# Antibody Fv variants against a bacterial flavin reductase-like domain-containing protein

The target is a bacterial flavin reductase-like domain-containing protein: MDVHEDDSPTLREVMSSYPTGVTIVAGCDEDGQPYGLTVNSFTSVSLEPPLVLVCIGHTSTSHDRLVAASHFAVNVLSSGQSDLAMRFASEPSEGRFDDVSWRASEYGVPILEETTAWLECRMHAVLDGGDHSIVVGHVLRASAGDRPALLFHRGRLSPTAP

The starting Fv, numbered sequentially along each chain: VH: QVQLVQSGAEVKKPGSSVKVSCKASGGSFSRNQVSWVRQAPGQGLEYLGYIIVAVDIENYNEKFKGRVTITADKSTSTAYMELSSLRSEDTAVYYCARRLEPSKDVSYETEVWGQGTMVTVSS VL: DVVMTQSPLSLPVTLGQPASISCRSSQSLEPEFGISQLNWFQQRPGQSPRRLIYKAIHRASGVPDRFSGSGSGTDFTLKISRVEAEDVGVYYCMQIVTTPPTFGQGTKLEIK

The two are predicted to dock like this:
Amino acid sequence: MDVHEDDSPTLREVMSSYPTGVTIVAGCDEDGQPYGLTVNSFTSVSLEPPLVLVCIGHTSTSHDRLVAASHFAVNVLSSGQSDLAMRFASEPSEGRFDDVSWRASEYGVPILEETTAWLECRMHAVLDGGDHSIVVGHVLRASAGDRPALLFHRGRLSPTAP
Amino acid sequence: QVQLVQSGAEVKKPGSSVKVSCKASGGSFSRNQVSWVRQAPGQGLEYLGYIIVAVDIENYNEKFKGRVTITADKSTSTAYMELSSLRSEDTAVYYCARRLEPSKDVSYETEVWGQGTMVTVSS
Amino acid sequence: DVVMTQSPLSLPVTLGQPASISCRSSQSLEPEFGISQLNWFQQRPGQSPRRLIYKAIHRASGVPDRFSGSGSGTDFTLKISRVEAEDVGVYYCMQIVTTPPTFGQGTKLEIK
């Protein structure tokens, strides 16, 4: 049998060469309990209307609550927040928000302190992305600051250069 | 108290279809993912696919492309799996499994399995 | 598809002794940030499967602490520190990194 050996890099390996920022996508459930997860698959979609997206894996413990939510936040992490990035990507999910400086927005979603930027979104659409949901948010409010961003590249978290 | 009850055993002829139901009680069905897995007699487990009930998005094992359809009815809290063009190799116990949201007392995923539905395909 | 290979396929164990089951994947199960997406399931005779371990090392709700998972990358282990009579059954590993999720062949644990 003449079958080509699959020594090619996986899609995951190839995509790791694309540097990204790091976000915590967060919301509150019906009981007012905050939840959130680390996401680097964040991008702008449209300026008018103002749309962004994040891609959320179907296996994430936060996925089902997020896709059923009316609002969510995107907290763009600063260079000093690599420990938050690891915490919100790790199990158990219990206590992720313990000792984290955050406030509830007008629509009740968690806005983290000391980030480089944050966005408060109304749910616009949830689209089929294979093993991920493409979650599109309509931006209601946003803020950007001067803190350098946290970078994710080739499996490593690092600060951006000053 | 959270339960999944599946429809009863079925005997089918090759080339026909079967539709297995999986009725949920307890918890919030509309916020669940429901998966389908089968087990041929004396064999291991094989994944068929799943549905994200809240948004009606499905994902299927490519092996069954075009033959499996997974749906959910929020009003009756029931998920369905339909397998068409049945072959003798499709003889198996078919399970549904339901992923539950983390609770305030438990931060990790919990899942509940149905009792299984035997589907026999014989000529 | 990602192939999951378990060993041993049959595991006779004396009551009260430890047991160890190996699972190897055909490709790395490391997602972003190094968290393995590997589950372990138990199927007792005549019963539906149940999840024992998720994300390689975390016990599911209600699972006794004599069960533990370890490993990363492509190599994973389920350990039972002291086998009890109720532990008889078939154990499966499963990856959820790529579609479709795939199971190992199963390891049948029996009491000698």
């Amino acid at each position: 049998m003449d079958v080509h050996e699959d020594d090619s890099p996986t899609l995951r390996e190839v995509m790791s060469s694309y540097p990204t920022g790091v976000t915590i996508v967060a919301g509150c459930d019906e009981d007012g309990q905050p939840y959130g997860l680390t996401v680097n698959s964040f991008t702008s979609v449209s300026l008018e209307p103002p749309l962004v997206l994040v891609c959320i894996g179907h296996t994430s413990t936060s996925h089902d609550r997020l896709v059923a939510a009316s609002h969510f936040a995107v907290n763009v992490l600063s260079s000093g927040q690599s420990d938050l990035a690891m915490r919100f990507a790790s199990e158990p999910s219990e206590g992720r928000f313990d000792d984290v400086s955050w406030r509830a927005s007008e629509y009740g979603v968690p806005i983290l302190e000391e980030t480089t930027a944050w966005l408060e979104c109304r749910m616009h659409a949830v689209l089929d992305g294979g093993d991920h949901s493409i979650v599109v948010g309509h931006v209601l409010r946003a803020s950007a600051g001067d803190r350098p961003a946290l970078l994710f590249h080739r499996g490593r978290l690092s600060p951006t250069a000053p | 108290q959270v339960q999944l009850v599946q429809s009863g055993a079925e005997v089918k002829k090759p080339g026909s279809s079967v539709k297995v139901s999986c009725k949920a009680s307890g918890g919030s069905f509309s916020r669940n993912q429901v998966s389908w897995v089968r087990q041929a007699p004396g064999q291991g487990l094989e994944y068929l696919g799943y549905i994200i009930v809240a948004v009606d998005i499905e994902n299927y094992n490519e092996k069954f492309k075009g033959r499996v359809t997974i749906t959910a009815d929020k009003s009756t809290s029931t998920a369905y799996m339909e397998l068409s063009s049945l072959r003798s190799e499709d003889t198996a116990v078919y399970y549904c499994a339901r992923r539950l949201e983390p609770s305030k007392d438990v931060s990790y995923e919990t899942e509940v399995w149905g009792q299984g539905t035997m589907v026999t395909v014989s000529s | 598809d990602v192939v999951m290979t378990q060993s041993p396929l049959s595991l006779p164990v004396t009551l009260g002794q430890p047991a160890s089951i190996s699972c190897r994947s055909s490709q790395s199960l490391e997602p972003e940030f190094g968290i393995s997406q590997l589950n372990w399931f138990q199927q007792r005779p005549g019963q539906s499967p149940r999840r024992l371990i998720y994300k390689a090392i975390h016990r599911a709700s209600g699972v006794p602490d004599r069960f533990s998972g370890s490993g990363s990358g492509t190599d994973f282990t389920l350990k039972i520190s002291r086998v009890e009579a109720e532990d008889v059954g078939v154990y499966y590993c499963m990856q959820i990194v790529t579609t479709p999720p795939t199971f190992g062949q199963g390891t049948k644990l029996e009491i000698k």

All structures and binding effects here are computed, not measured, and may be mistaken.

## Round 1: VH S107→P

Modelling VH S107→P suggests better binding than the starting Fv. This CDR-H3 residue loses its backbone hydrogen bond to target S93 but still rests against target E94. Meanwhile VL Y54 leaves target E91, and VH E101 gains packing on target S62, a hydrogen bond to the H63 backbone and a salt bridge with R65. The benefit may therefore be indirect, through a better seated loop. This variant becomes the template, the design on which further mutations are made.

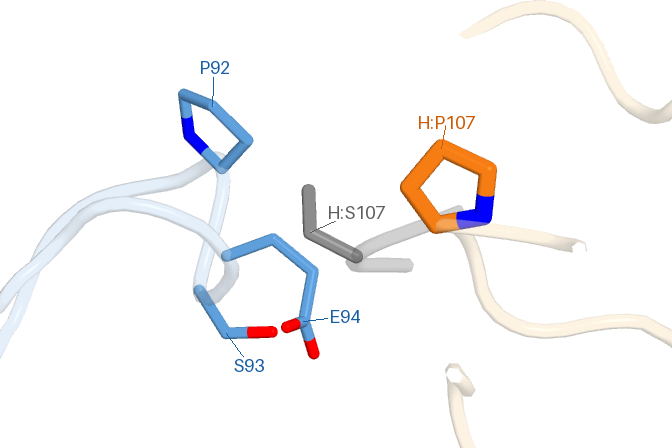
VH S107→P near target P92, S93 and E94, with the old side chain gray, the new one orange and target residues blue. The close-ups each come from a single predicted structure, whose polar contacts are dashed; some don't hold up in repeat predictions, and the text doesn't count them.

## Round 2: VH I57→P + VH K104→F

Swapped into the template, VH I57→P + VH K104→F is predicted to impair binding severely. In the template, I57 in CDR-H2 lies against target D128, and K104 in CDR-H3 against target Q33. The variant cannot be placed reliably on the target. Proline might distort CDR-H2, but neither mutation can be blamed alone, and both are dropped.

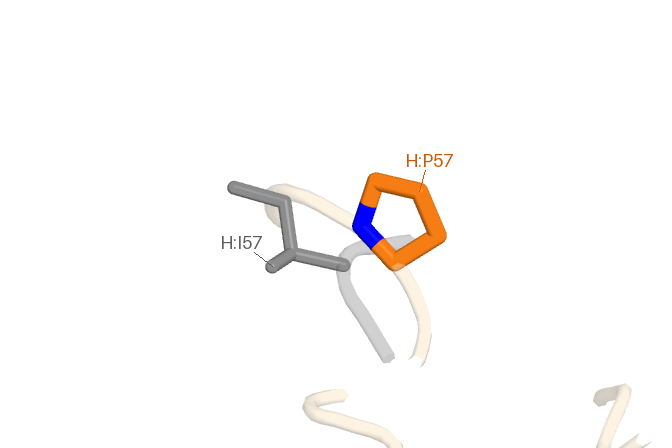
VH I57→P, with the old binder overlaid on the new pose and no target residue near enough to draw.

## Round 3: VH Q33→N + VL E30→W

The Fv carrying VH Q33→N + VL E30→W falls far short of the template in predicted binding. VH Q33, in CDR-H1, hydrogen bonds to target D64 and the target H58 backbone, whereas VL E30, in CDR-L1, only grazes target R12. The shorter asparagine may not reach those partners, though without a trustworthy pose the tryptophan remains a suspect too. The template stays.

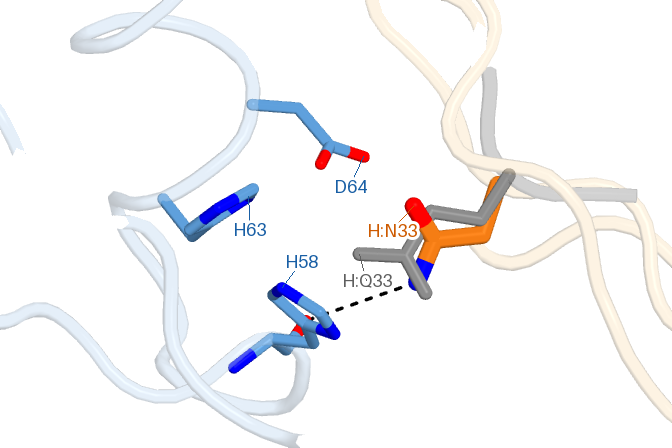
VH Q33→N beside target H58, H63 and D64.

## Round 4: VH R31→Y

In the model, the VH R31→Y variant looks like neither a better nor a worse binder than the template. The CDR-H1 arginine only brushes target D64, R65 and A68. Tyrosine hydrogen bonds to target E30 and packs against E30, R65 and A68, yet the added contact brings no clear benefit, and it is not kept.

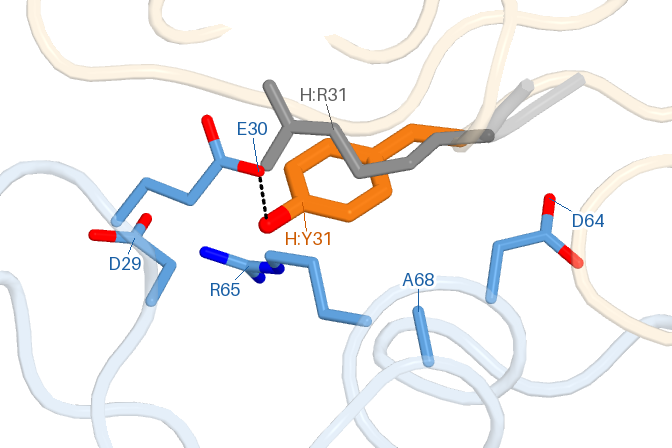
VH R31→Y among target D29, E30, D64, R65 and A68.

## Round 5: VH R99→H

With VH R99→H included, the Fv is expected to track the template closely. This CDR-H3 arginine forms a salt bridge with target D64 and hydrogen bonds to the backbone of target H58 and T59. Histidine scarcely reaches D64, while VL F33 picks up target V22. The contacts do not explain why the loss costs so little. Arginine stays.

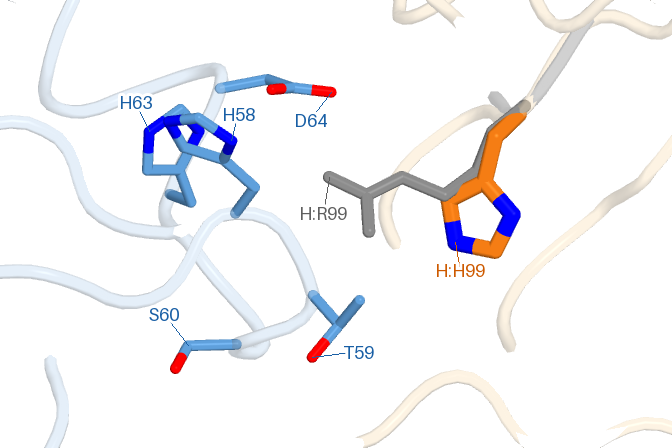
VH R99→H facing target H58, T59, S60, H63 and D64.

## Round 6: VH R99→Q

The VH R99→Q variant is predicted to bind less tightly than the template. Glutamine makes no lasting contact in place of the arginine's. VH E101 also loses target S62 and the backbone of H63 and D64, although it gains packing on target R65 and VH E109 bonds to target T61. Since histidine gives up the arginine's bonds without penalty, the disturbance of VH E101 is the likelier cause. The template is unchanged.

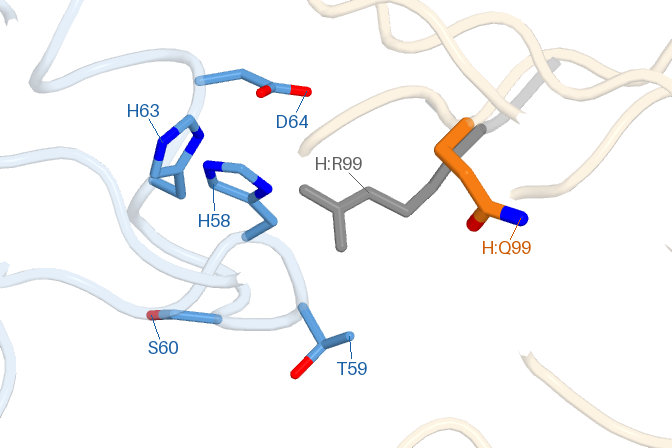
VH R99→Q facing target H58, T59, S60, H63 and D64.

## Round 7: VH N59→L + VH P102→D

Modelling VH N59→L + VH P102→D suggests poorer binding. In CDR-H2, leucine trades a hydrogen bond to the target G130 backbone for packing on G130 and D131. In CDR-H3, aspartate trades packing on target T61 for a salt bridge with target R65, and VH P107 comes away from target E94. Either the lost hydrogen bond or a looser loop could be responsible. Neither mutation is kept.

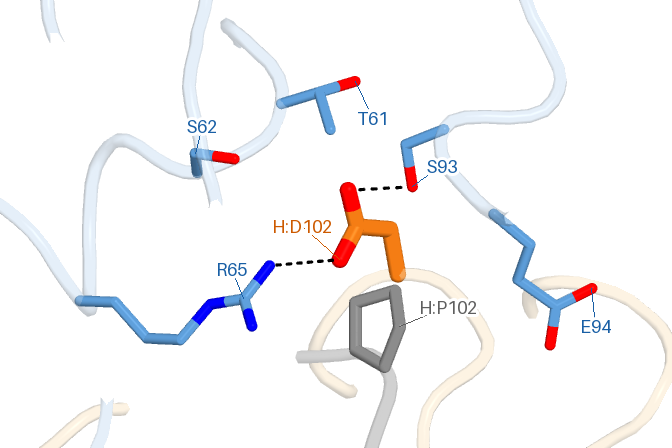
VH P102→D with target T61, S62, R65, S93 and E94.

## Round 8: VH R31→K + VL H58→F

Placed in the template, VH R31→K + VL H58→F boosts predicted binding. Lysine replaces the arginine's glancing contacts with a salt bridge to target E30 and packing on target A68. In CDR-L2, phenylalanine lies against target E91, as histidine does. Target R65 also gains packing from VH E101 and a hydrogen bond from the VH P102 backbone. The credit cannot be divided, and both mutations enter the template.

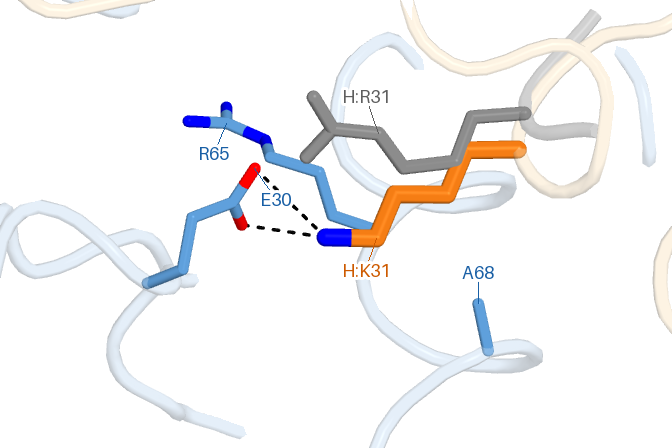
VH R31→K next to target E30, R65 and A68.

## Round 9: VH K104→P

The Fv carrying VH K104→P matches the template in computed binding. Both residues rest against target Q33, which suggests that this contact does not need a positive charge. Lysine is retained.

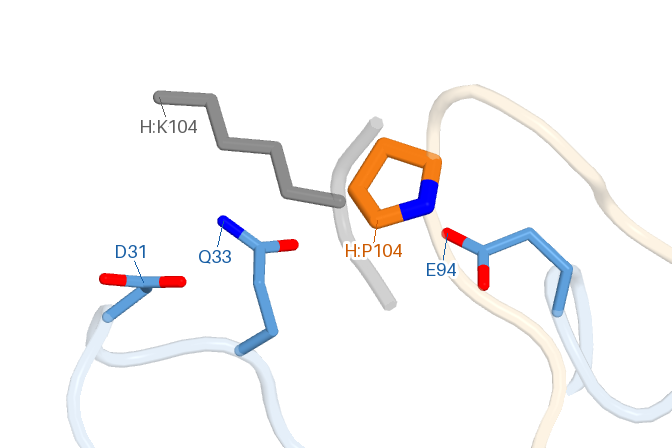
VH K104→P near target D31, Q33 and E94.

## Round 10: VL E30→D

The VL E30→D variant looks about equal to the template in predicted binding. A backbone hydrogen bond to target R12 fades to a faint touch while the negative charge is preserved, so that bond probably contributes little. Glutamate stays.

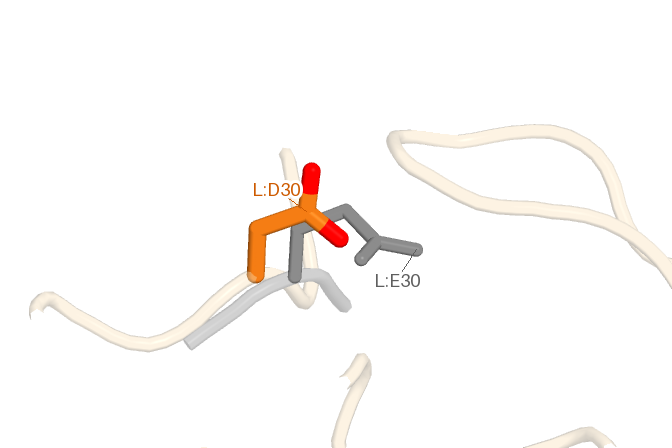
VL E30→D, with no target residue close enough to be drawn.

## Round 11: VH E101→W

With VH E101→W present, the Fv is expected to underperform the template by a wide margin. Despite lying near the acidic target D64, glutamate hydrogen bonds to the backbone of target H63 and D64 and pairs with R65. Tryptophan keeps only packing on D64 and R65. VH P102 also loses its bond to target R65, and VH K104 its contact with target Q33. A carboxylate suits the exposed backbone amides at the start of a helix, a role an indole presumably cannot fill. The mutation is dropped.

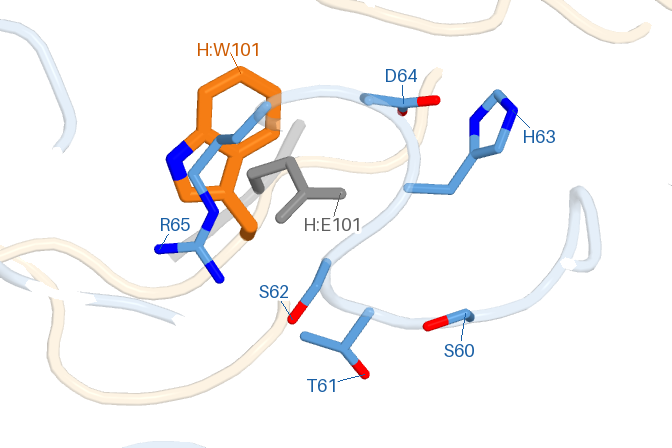
VH E101→W against the target stretch from S60 to R65.

## Round 12: VH I57→Y

The modelled complex with VH I57→Y is less tight than the template's. Tyrosine keeps the isoleucine's packing on target V126, L127 and D128 and adds a hydrogen bond to the V126 backbone. Elsewhere VH E109 bonds to target T61 and VH K104 leaves target Q33. These contacts do not readily explain the decline, though the ring may fit this strand less comfortably. Isoleucine remains.

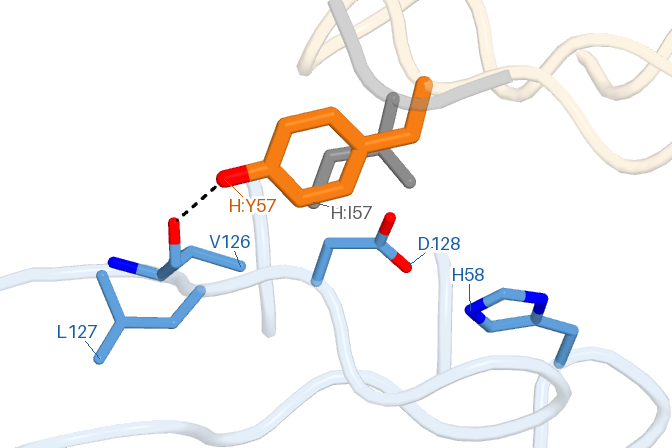
VH I57→Y beside target H58, V126, L127 and D128.

## Round 13: VL K55→Y

Modelling VL K55→Y points to weaker binding. The CDR-L2 lysine hydrogen bonds to target T61 and forms a salt bridge with target E91. Tyrosine still touches E91 and bonds to the target T59 backbone, but has no charge to offer. VH E101 loses target S62 and H63 as well. These losses may outweigh new contacts from VH R99 to target S60 and from VL F58 to target P92. The template stands.

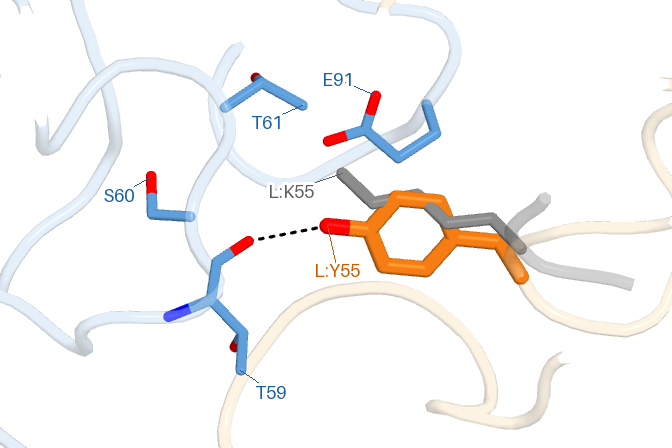
VL K55→Y with target T59, S60, T61 and E91.

## Round 14: VL P31→D + VL I35→V

Swapped into the template, VL P31→D + VL I35→V improves predicted binding. Both sit in CDR-L1. Aspartate, like proline, only skims target R12, though their opposite charges may help. Valine settles against target S90, whereas isoleucine just grazes target E91.

VH K104 shifts from target Q33 to target D31, and VL F58 gains target P92. Packing is lost between VH Q33 and target D64, and between VH P102 and target T61. The interface seems to resettle, with neither mutation isolated as the cause. Both join the template.

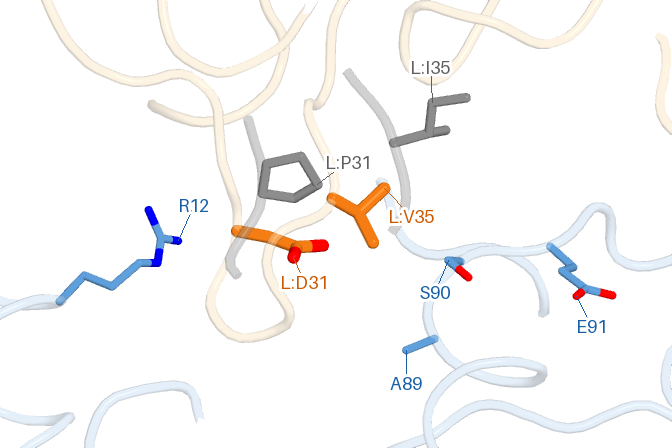
VL P31→D + VL I35→V with target R12, A89, S90 and E91.

## Round 15: VH I57→E + VL F58→M

The Fv carrying VH I57→E + VL F58→M trails the template in predicted binding. Glutamate keeps the contact with target D128 and bonds to its backbone, but brings like charges together. Methionine lies against target P92 as phenylalanine does, and VH Q33 regains packing on target D64. Repulsion is a plausible cause, although the methionine may contribute. Neither is kept.

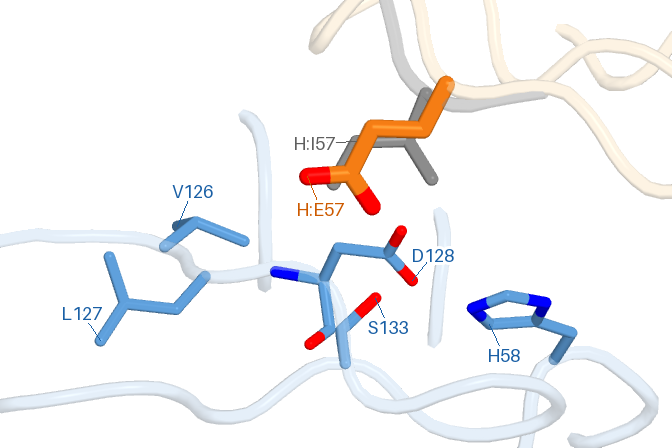
VH I57→E near target H58, V126, L127, D128 and S133.

## Round 16: VH K31→N + VH P107→E

In the model, VH K31→N + VH P107→E looks no stronger or weaker than the template. Asparagine loses the salt bridge to target E30 and only brushes target D64 and A68. Glutamate, like proline, hardly meets target E94. New contacts from VH E101 to the target R65 backbone, and from VH P102 and VH E109 to target E94, may compensate. The template is unchanged.

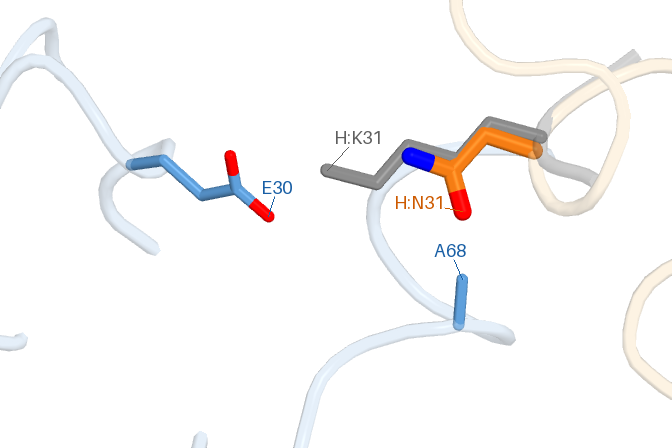
VH K31→N next to target E30 and A68.

## Round 17: VH Y50→W + VH S103→Y

With VH Y50→W + VH S103→Y included, the Fv is expected to underperform the template. In CDR-H2, tryptophan keeps a hydrogen bond to target H58 but loses the tyrosine's packing there. In CDR-H3, the new tyrosine grazes target D31, where serine has no lasting contact. VH E101 loses target S62 and the D64 backbone, which may outweigh gains by VH R99, Y108 and E109 at target S60, S93 and T61 respectively. The mutations' effects cannot be separated, and both are dropped.

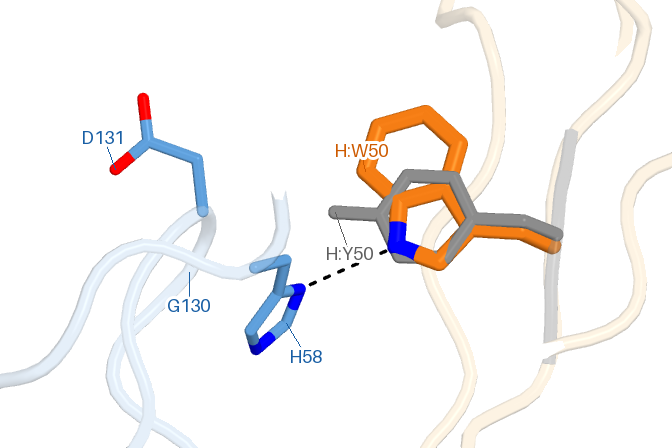
VH Y50→W beside target H58, G130 and D131.

## The best design and what the target wants

The round 14 template ranks highest, with predicted binding far better than the start and a confidently modelled interface. It carries VH R31→K + VH S107→P + VL P31→D + VL I35→V + VL H58→F.

Its sequence: VH: QVQLVQSGAEVKKPGSSVKVSCKASGGSFSKNQVSWVRQAPGQGLEYLGYIIVAVDIENYNEKFKGRVTITADKSTSTAYMELSSLRSEDTAVYYCARRLEPSKDVPYETEVWGQGTMVTVSS VL: DVVMTQSPLSLPVTLGQPASISCRSSQSLEDEFGVSQLNWFQQRPGQSPRRLIYKAIFRASGVPDRFSGSGSGTDFTLKISRVEAEDVGVYYCMQIVTTPPTFGQGTKLEIK

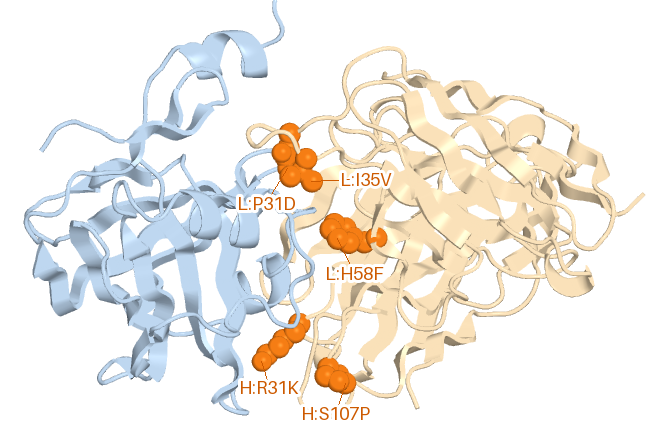
The whole final complex, with the target pale blue, the binder pale orange and side chains that differ from the start as orange spheres.

The predictions favor a polar grip on target residues H58 to R65. The clearest requirement is at VH 101, where glutamate engages the backbone and target R65, and several weaker variants loosen its hold. Around it, VH Q33 and R99 reach target D64 and the H58 backbone, while VH Y50 and I52 lie against target H58. Histidine is tolerated at VH 99, but glutamine lowers predicted binding.

Along the target strand from V126 to D128, the models prefer isoleucine at VH 57 to tyrosine, and pairs containing proline or glutamate there also fare worse. Near target A89 to P92, the best design presents hydrophobic VL F33, V35 and F58. Lysine is favored over tyrosine at VL 55, although its salt bridge is absent from the final model. VH 31 and VH 104 appear more forgiving.

Overall, the predictions argue against putting large aromatics at VH 57, VH 101 or VL 55, and against counting on an added hydrogen bond or salt bridge to help when it comes at the expense of existing contacts.